# Substitutions in a nanobody designed against an F420-dependent oxidoreductase

The starting design is a 124-residue nanobody that sits across strands, a helix and neighbouring loops of its target, a PPOX class F420-dependent oxidoreductase from Actinomycetota.

Starting design: EVQLVESGGGVVQPGGSLRLSCAASGFFYIIGTMYWYRQAAGIERELIASIRVSGRTDYADSVKGRFTISRDNSENTMYLQMNSLRAEDTGLYYCVKAKGYTRRPRPKESDAHWGQGTLVTVSS

Target: MTLPQGLLELLTQPSPCYIATTMPDGSPQLTQTWVDTDGEHVLINTMQGFQKIKNIHRDPRVALNISDPSNPSRYFSVRGRVVDITTDGAVDHIEKLAQRYLGTPYPWYGGRDQVRLLLTIEADRIGGMG

In silico complex, binder last:
Amino acid sequence: MTLPQGLLELLTQPSPCYIATTMPDGSPQLTQTWVDTDGEHVLINTMQGFQKIKNIHRDPRVALNISDPSNPSRYFSVRGRVVDITTDGAVDHIEKLAQRYLGTPYPWYGGRDQVRLLLTIEADRIGGMG
Amino acid sequence: EVQLVESGGGVVQPGGSLRLSCAASGFFYIIGTMYWYRQAAGIERELIASIRVSGRTDYADSVKGRFTISRDNSENTMYLQMNSLRAEDTGLYYCVKAKGYTRRPRPKESDAHWGQGTLVTVSS
Repeated sequence: MTLPQGLLELLTQPSPCYIATTMPDGSPQLTQTWVDTDGEHVLINTMQGFQKIKNIHRDPRVALNISDPSNPSRYFSVRGRVVDITTDGAVDHIEKLAQRYLGTPYPWYGGRDQVRLLLTIEADRIGGMG
Repeated sequence: EVQLVESGGGVVQPGGSLRLSCAASGFFYIIGTMYWYRQAAGIERELIASIRVSGRTDYADSVKGRFTISRDNSENTMYLQMNSLRAEDTGLYYCVKAKGYTRRPRPKESDAHWGQGTLVTVSS
């Protein structure tokens, strides 16, 4: 679906983001993540081996909260599906996000031999606004 | 670089069946739009089947009703069930993943991930 302009604006800022995925037993797992967009999708960068990747591989349905970094009462709620997982460009992408969120190169938490994954999320429902 | 591996090819008589598998290995994922191509000797590659993330499938007229594409995300594997095989189905079969999200029935072939292929021979 088309992303509303207000969400697109937050997705290009160092906006706080949480992503919910489904554990094998159906219970939710919620983790903090950085967020981006290509103008049509929500983009997430994460490390291979994290529980969220295992969850998404089994069940690609996700939910996200993206909040305004200058107004924590303003947010968007996104329900969607992961429609692509790739290593292509993932290292360049996490460096871009590190510059946005930290103002520095990515510090490579957990070591430089980690495998970065770029996730593309199609939004199915968008709500929120505080 | 190549993380897609086809298997299940072989020699089969006309009217027979084969099931091809495309296993993604390492850190490669089949979540995305996936395709099967085939190539007979001396002929350009032919797109024969596609499957989108939604589960929607499309087939070339030459295989429609005989071939079925499917995917098992938990096994990170795509399949092609080939029934009622004919001599003209002989060729090298490739699995292909689009680079980036797409709803296109045809990938941009130069910007996609290709397997090495598995050979299917249909002969009497």

Numbering is sequential along each chain, with no antibody scheme. The binder's CDR1 lies against target Q48, H57 and the strand containing V83 and I85, while CDR3 meets the acidic D84, D88 and E122. All structures and effects on binding are plausible guesses from computation, not measurements. Each mutant is compared with the reference, the best design up to that point.

## Y29F + D58H

Binder Y29 hydrogen bonds to target Q48 and touches I53, H57, I85 and L117, while binder D58 has no steady contact. What if they become phenylalanine and histidine?

Prediction: The mutant ranks lower and cannot be placed confidently on the target. Losing the tyrosine hydroxyl may cost the hydrogen bond, though D58H could also contribute.

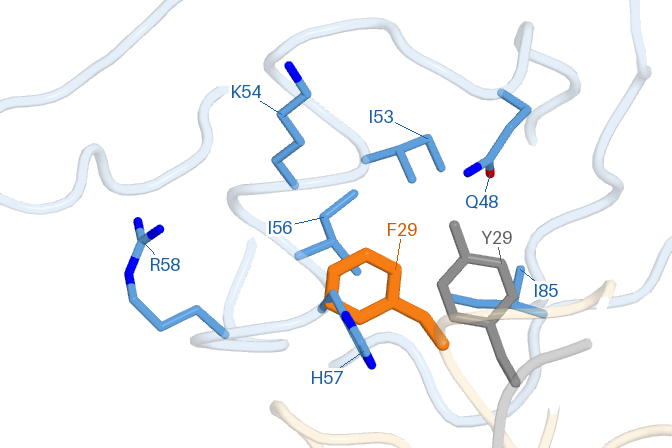
Y29F laid onto the reference pose, with the old side chain gray, the new one orange, and target residues including Q48, I53 and H57 blue. These views use one predicted model apiece and draw its polar contacts as dashes; the text counts only contacts that most of the models share.

## F27Q + R103H

Binder F27 rests on target Q48 and V115, and binder R103 forms a salt bridge with target E122. How do glutamine and histidine compare?

Prediction: Predicted affinity falls, and the pose is uncertain. Glutamine lacks the ring, and histidine is shorter than arginine and mostly neutral, so either could be responsible.

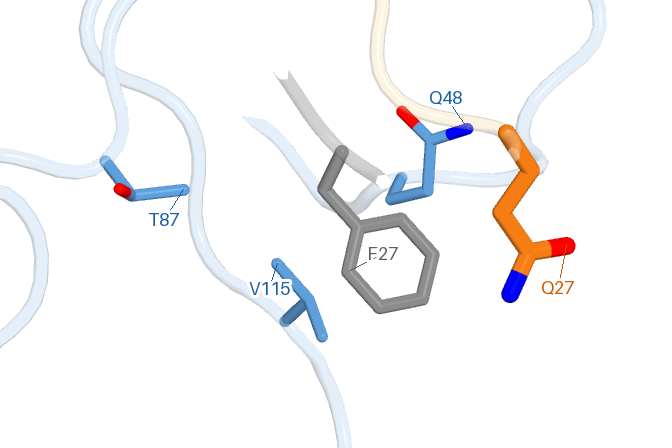
F27Q laid onto the reference pose, with target Q48, T87 and V115.

## G100R + K108P

In the binder's CDR3, G100 only grazes target D84, and K108 has no lasting partner. What do arginine and proline do here?

Prediction: The pair is expected to enhance affinity, and this mutant becomes the reference. Neither new residue steadily touches the target, but binder R103 gains a salt bridge with target E40, while binder I31 leaves target V83. The benefit may be indirect, through the shape of the loop.

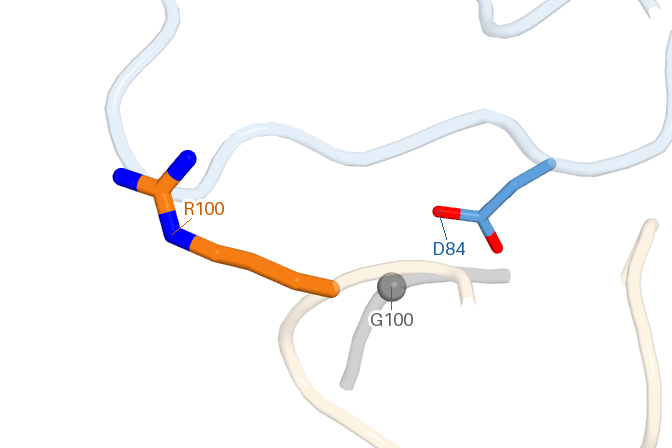
G100R beside target D84.

## Y101N

Binder Y101 lies against target H41, V83, D84 and T120. What happens with asparagine in its place?

Prediction: Predicted affinity is far lower, and no reliable pose emerges. A small polar side chain probably cannot cover the strand surface that the ring spans.

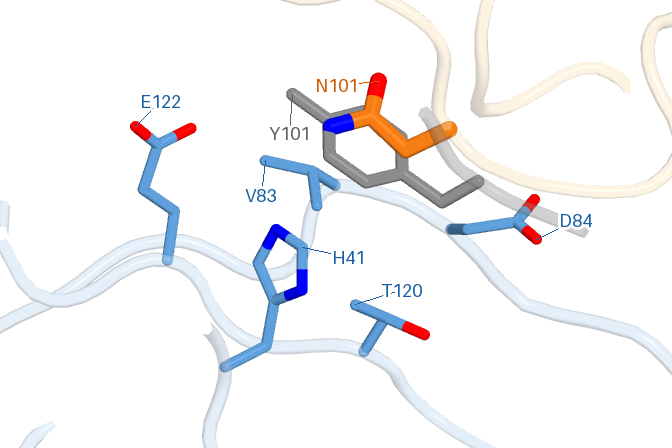
Y101N with target H41, V83, D84, T120 and E122.

## K99R + H113I

Binder K99 leans on target D88, and binder H113 hydrogen bonds to the same aspartate. How do arginine and isoleucine fare?

Prediction: Together they are predicted to be damaging, and the placement is unclear. Isoleucine's side chain cannot hydrogen bond, which may matter, but the bulkier arginine could share the blame.

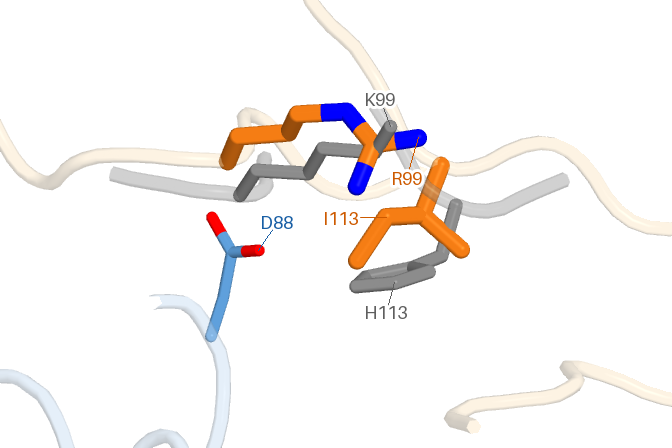
K99R + H113I around target D88.

## I31F

Binder I31 touches target I56, H57 and I85, and shares a backbone hydrogen bond with I85. What does phenylalanine change?

Prediction: Predicted affinity rises sharply, and I31F joins the reference. F31 keeps those contacts and adds target V82 and D84, suggesting that the ring better fills the space between helix and strand. Elsewhere, binder R103 gains a hydrogen bond to the backbone of target E40, and binder Y29 loses target I85.

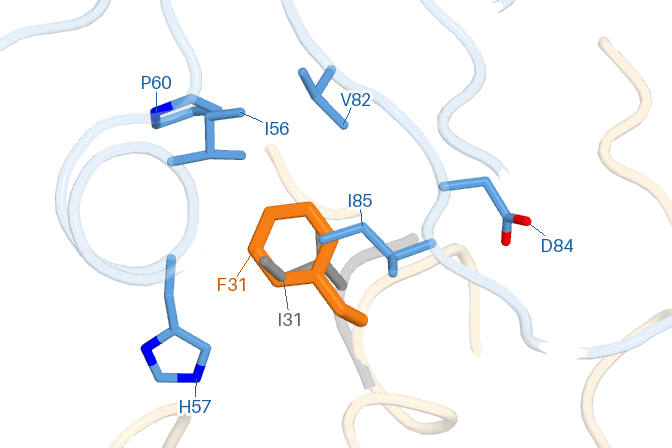
I31F among target I56, H57, V82, D84 and I85.

## F27Y + D58N

Binder F27 sits against target Q48 and V115, whereas binder D58 makes no stable contact. What follows from tyrosine and asparagine?

Prediction: This mutant ranks higher, and both substitutions are carried forward. Y27 keeps the same partners, and N58 finds none. Binder Y29 gains target I85 and L117. Binder F31 gains target V83 but loses its backbone bond to I85, and binder K99 and H113 stop packing against target D88. These mixed shifts do not clearly explain the gain.

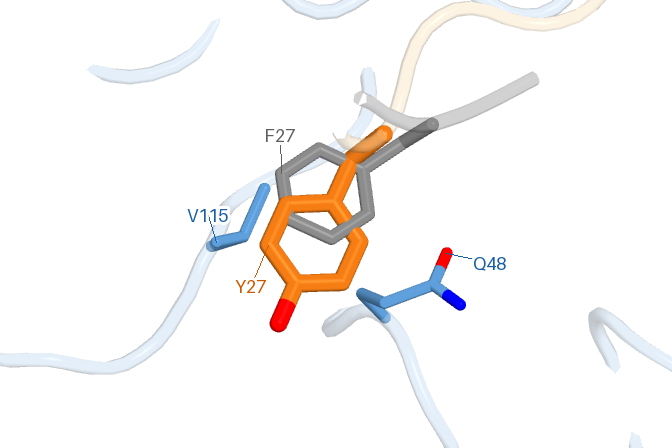
F27Y with target Q48 and V115.

## F31I

Binder F31 now contacts target H57 and the strand from V82 to I85. What if it returns to isoleucine?

Prediction: The reversal is expected to reduce affinity greatly. I31 touches only target H57 and I85. Binder V53 also loses target P60, binder Y101 loses target E122, and binder R103 loses its bond to the backbone of target E40. The ring may therefore help seat the other loops.

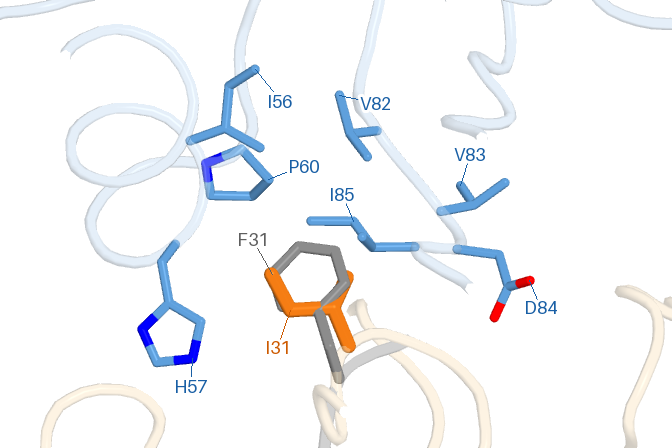
F31I with target H57, P60 and V82 to I85.

## F31I + R56D

Binder F31 spans target H57 and V82 to I85, while binder R56 has no regular partner. How does isoleucine at 31 fare alongside aspartate at 56?

Prediction: The mutant ranks far lower. I31 reaches target H57, V82 and I85, D56 makes no steady contact, and binder V53, Y101 and R103 suffer the same losses as with F31I alone. Removing the ring is probably explanation enough.

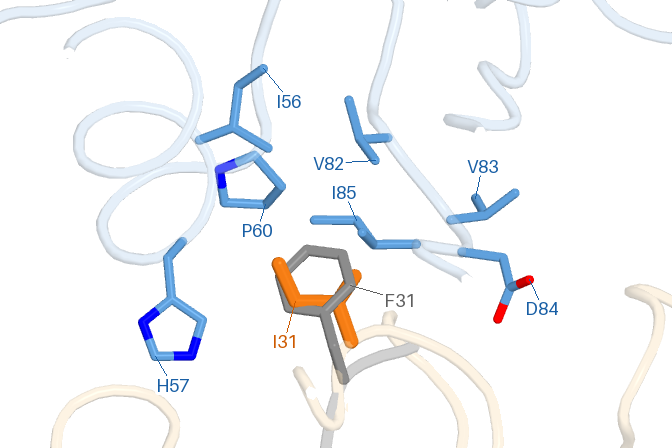
F31I from the double mutant, with target H57, P60 and V82 to I85.

## G32M + R103Y

Binder G32 just brushes target V83. Binder R103 forms salt bridges with target E40 and E122 and bonds to the E40 backbone. What comes of methionine and tyrosine?

Prediction: Predicted affinity falls steeply, leaving no dependable pose. Tyrosine cannot supply the positive charge, and methionine may crowd the strand, but their effects cannot be separated.

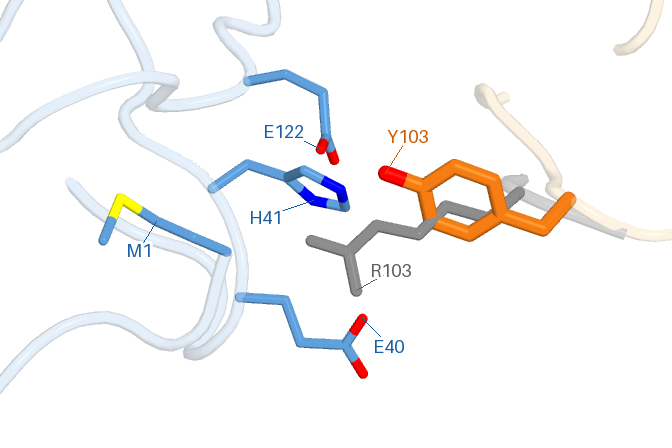
R103Y laid onto the reference pose, with target M1, E40, H41 and E122.

## G32D + Y101L

Binder G32 skims target V83, and binder Y101 covers target H41, V83, D84, T120 and E122. What if they become aspartate and leucine?

Prediction: The combination is predicted to be severely damaging, with the pose left in doubt. Aspartate may be unwelcome near an acidic surface, and leucine lacks tyrosine's broad ring. Either could account for the drop.

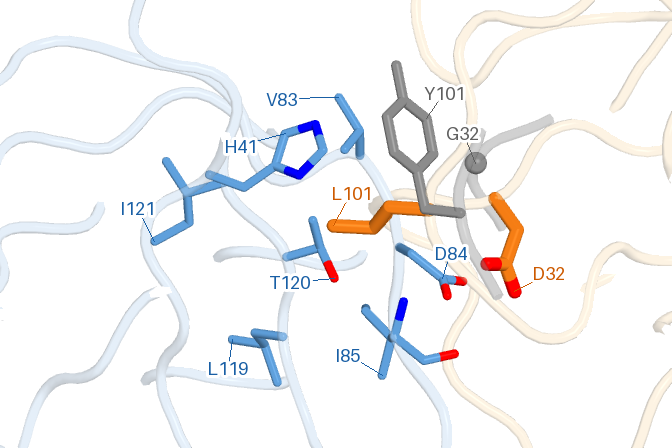
G32D + Y101L laid onto the reference pose, with target H41, V83, D84, I85 and T120.

## F31L

Binder F31 lies between target H57 and the V82 to I85 strand. How does leucine compare?

Prediction: Predicted affinity is lower, though the drop is smaller than with isoleucine. L31 keeps the ring's partners and adds target I56 and the backbone bond to I85. Binder K99 regains target D88, while binder Y101 loses target E122. Contacts alone do not explain the ranking; a flat ring may simply fit more snugly.

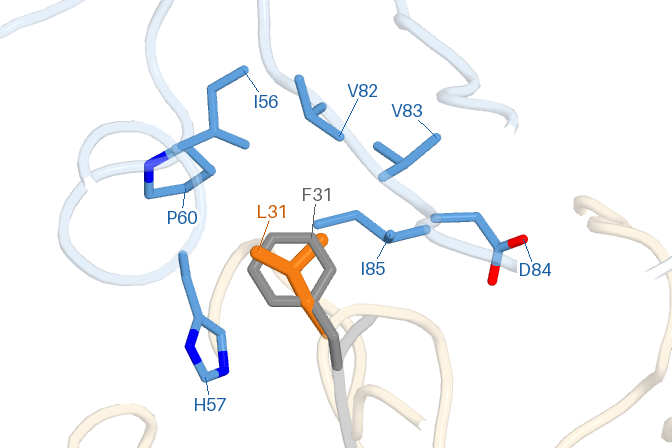
F31L with target I56, H57 and V82 to I85.

## Y29I + Y101L

Binder Y29 bonds to target Q48 and nestles among I53, H57, I85 and L117. Binder Y101 rests on target H41, V83, D84, T120 and E122. What happens when both become aliphatic?

Prediction: The mutant ranks far lower and has no trustworthy placement. Hydrophobicity alone seems insufficient at one or both sites.

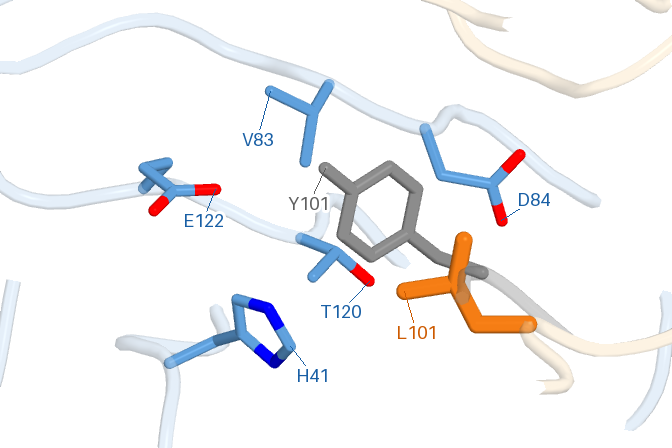
Y101L with target H41, V83, D84, T120 and E122.

## K97L

Binder K97 makes a salt bridge with target D84 and a hydrogen bond to the backbone of I85. What does leucine do here?

Prediction: It is expected to reduce affinity sharply, and the pose becomes uncertain. Both interactions rely on lysine's charged amino group, so its loss is the likely cause.

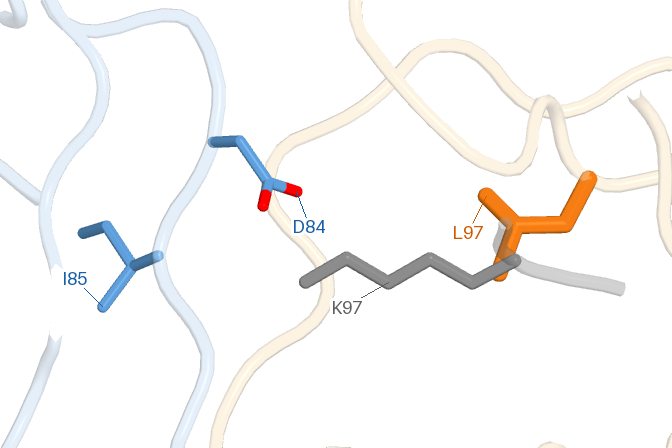
K97L beside target D84 and I85.

## Y29L

Binder Y29 contacts target I53, H57, I85 and L117 and hydrogen bonds to Q48. What is the effect of leucine alone?

Prediction: Predicted affinity is much lower. L29 retains only target I85, so it is probably too short to span this site. Smaller shifts follow, including a new backbone hydrogen bond from binder Y27 to target Q48 and lost contact between binder N76 and target H57.

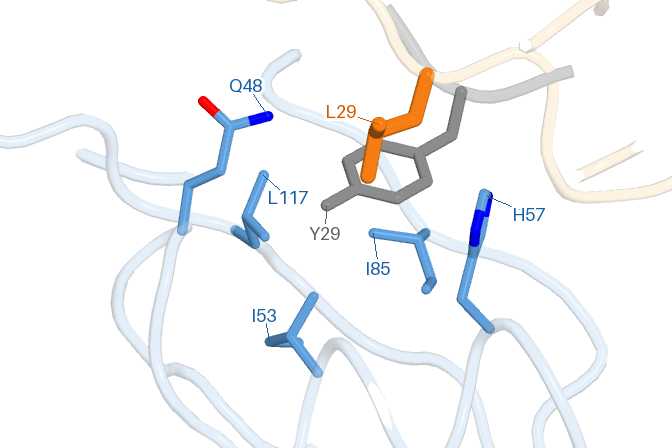
Y29L with target Q48, I53, H57, I85 and L117.

## What this target wants from a binder

The best design carries F27Y + I31F + D58N + G100R + K108P. It ranks far higher than the start, and its interface is predicted with confidence.

Final design: EVQLVESGGGVVQPGGSLRLSCAASGYFYIFGTMYWYRQAAGIERELIASIRVSGRTNYADSVKGRFTISRDNSENTMYLQMNSLRAEDTGLYYCVKAKRYTRRPRPPESDAHWGQGTLVTVSS

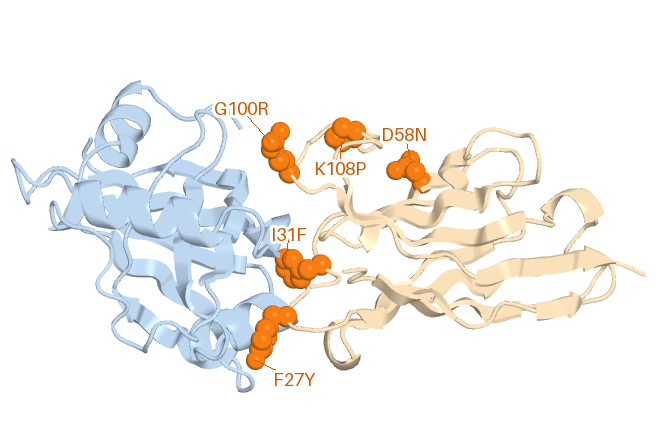
The final complex, with the target pale blue, the binder pale orange, and side chains that differ from the start as orange spheres.

The predictions favor aromatic side chains at three binder positions: tyrosine at 29 between target Q48 and the helix, phenylalanine at 31 between H57 and the V82 to I85 strand, and tyrosine at 101 over H41, V83 and T120. Every smaller replacement tried alone at these positions lowers predicted affinity.

Around that core, they favor complementary partners for the target's acids. The clearest case is binder K97 at target D84. Binder R103 at target E40 and E122, binder H113 at target D88, a ring at 27 and glycine at 32 also appear worth keeping, though that evidence comes only from paired substitutions. Binder N58, R100 and P108 likewise come from pairs, and any benefit from them is probably indirect.

The predictions argue against shrinking the central rings, swapping the acids' partners for hydrophobic residues and, more tentatively, adding bulk or negative charge at binder position 32.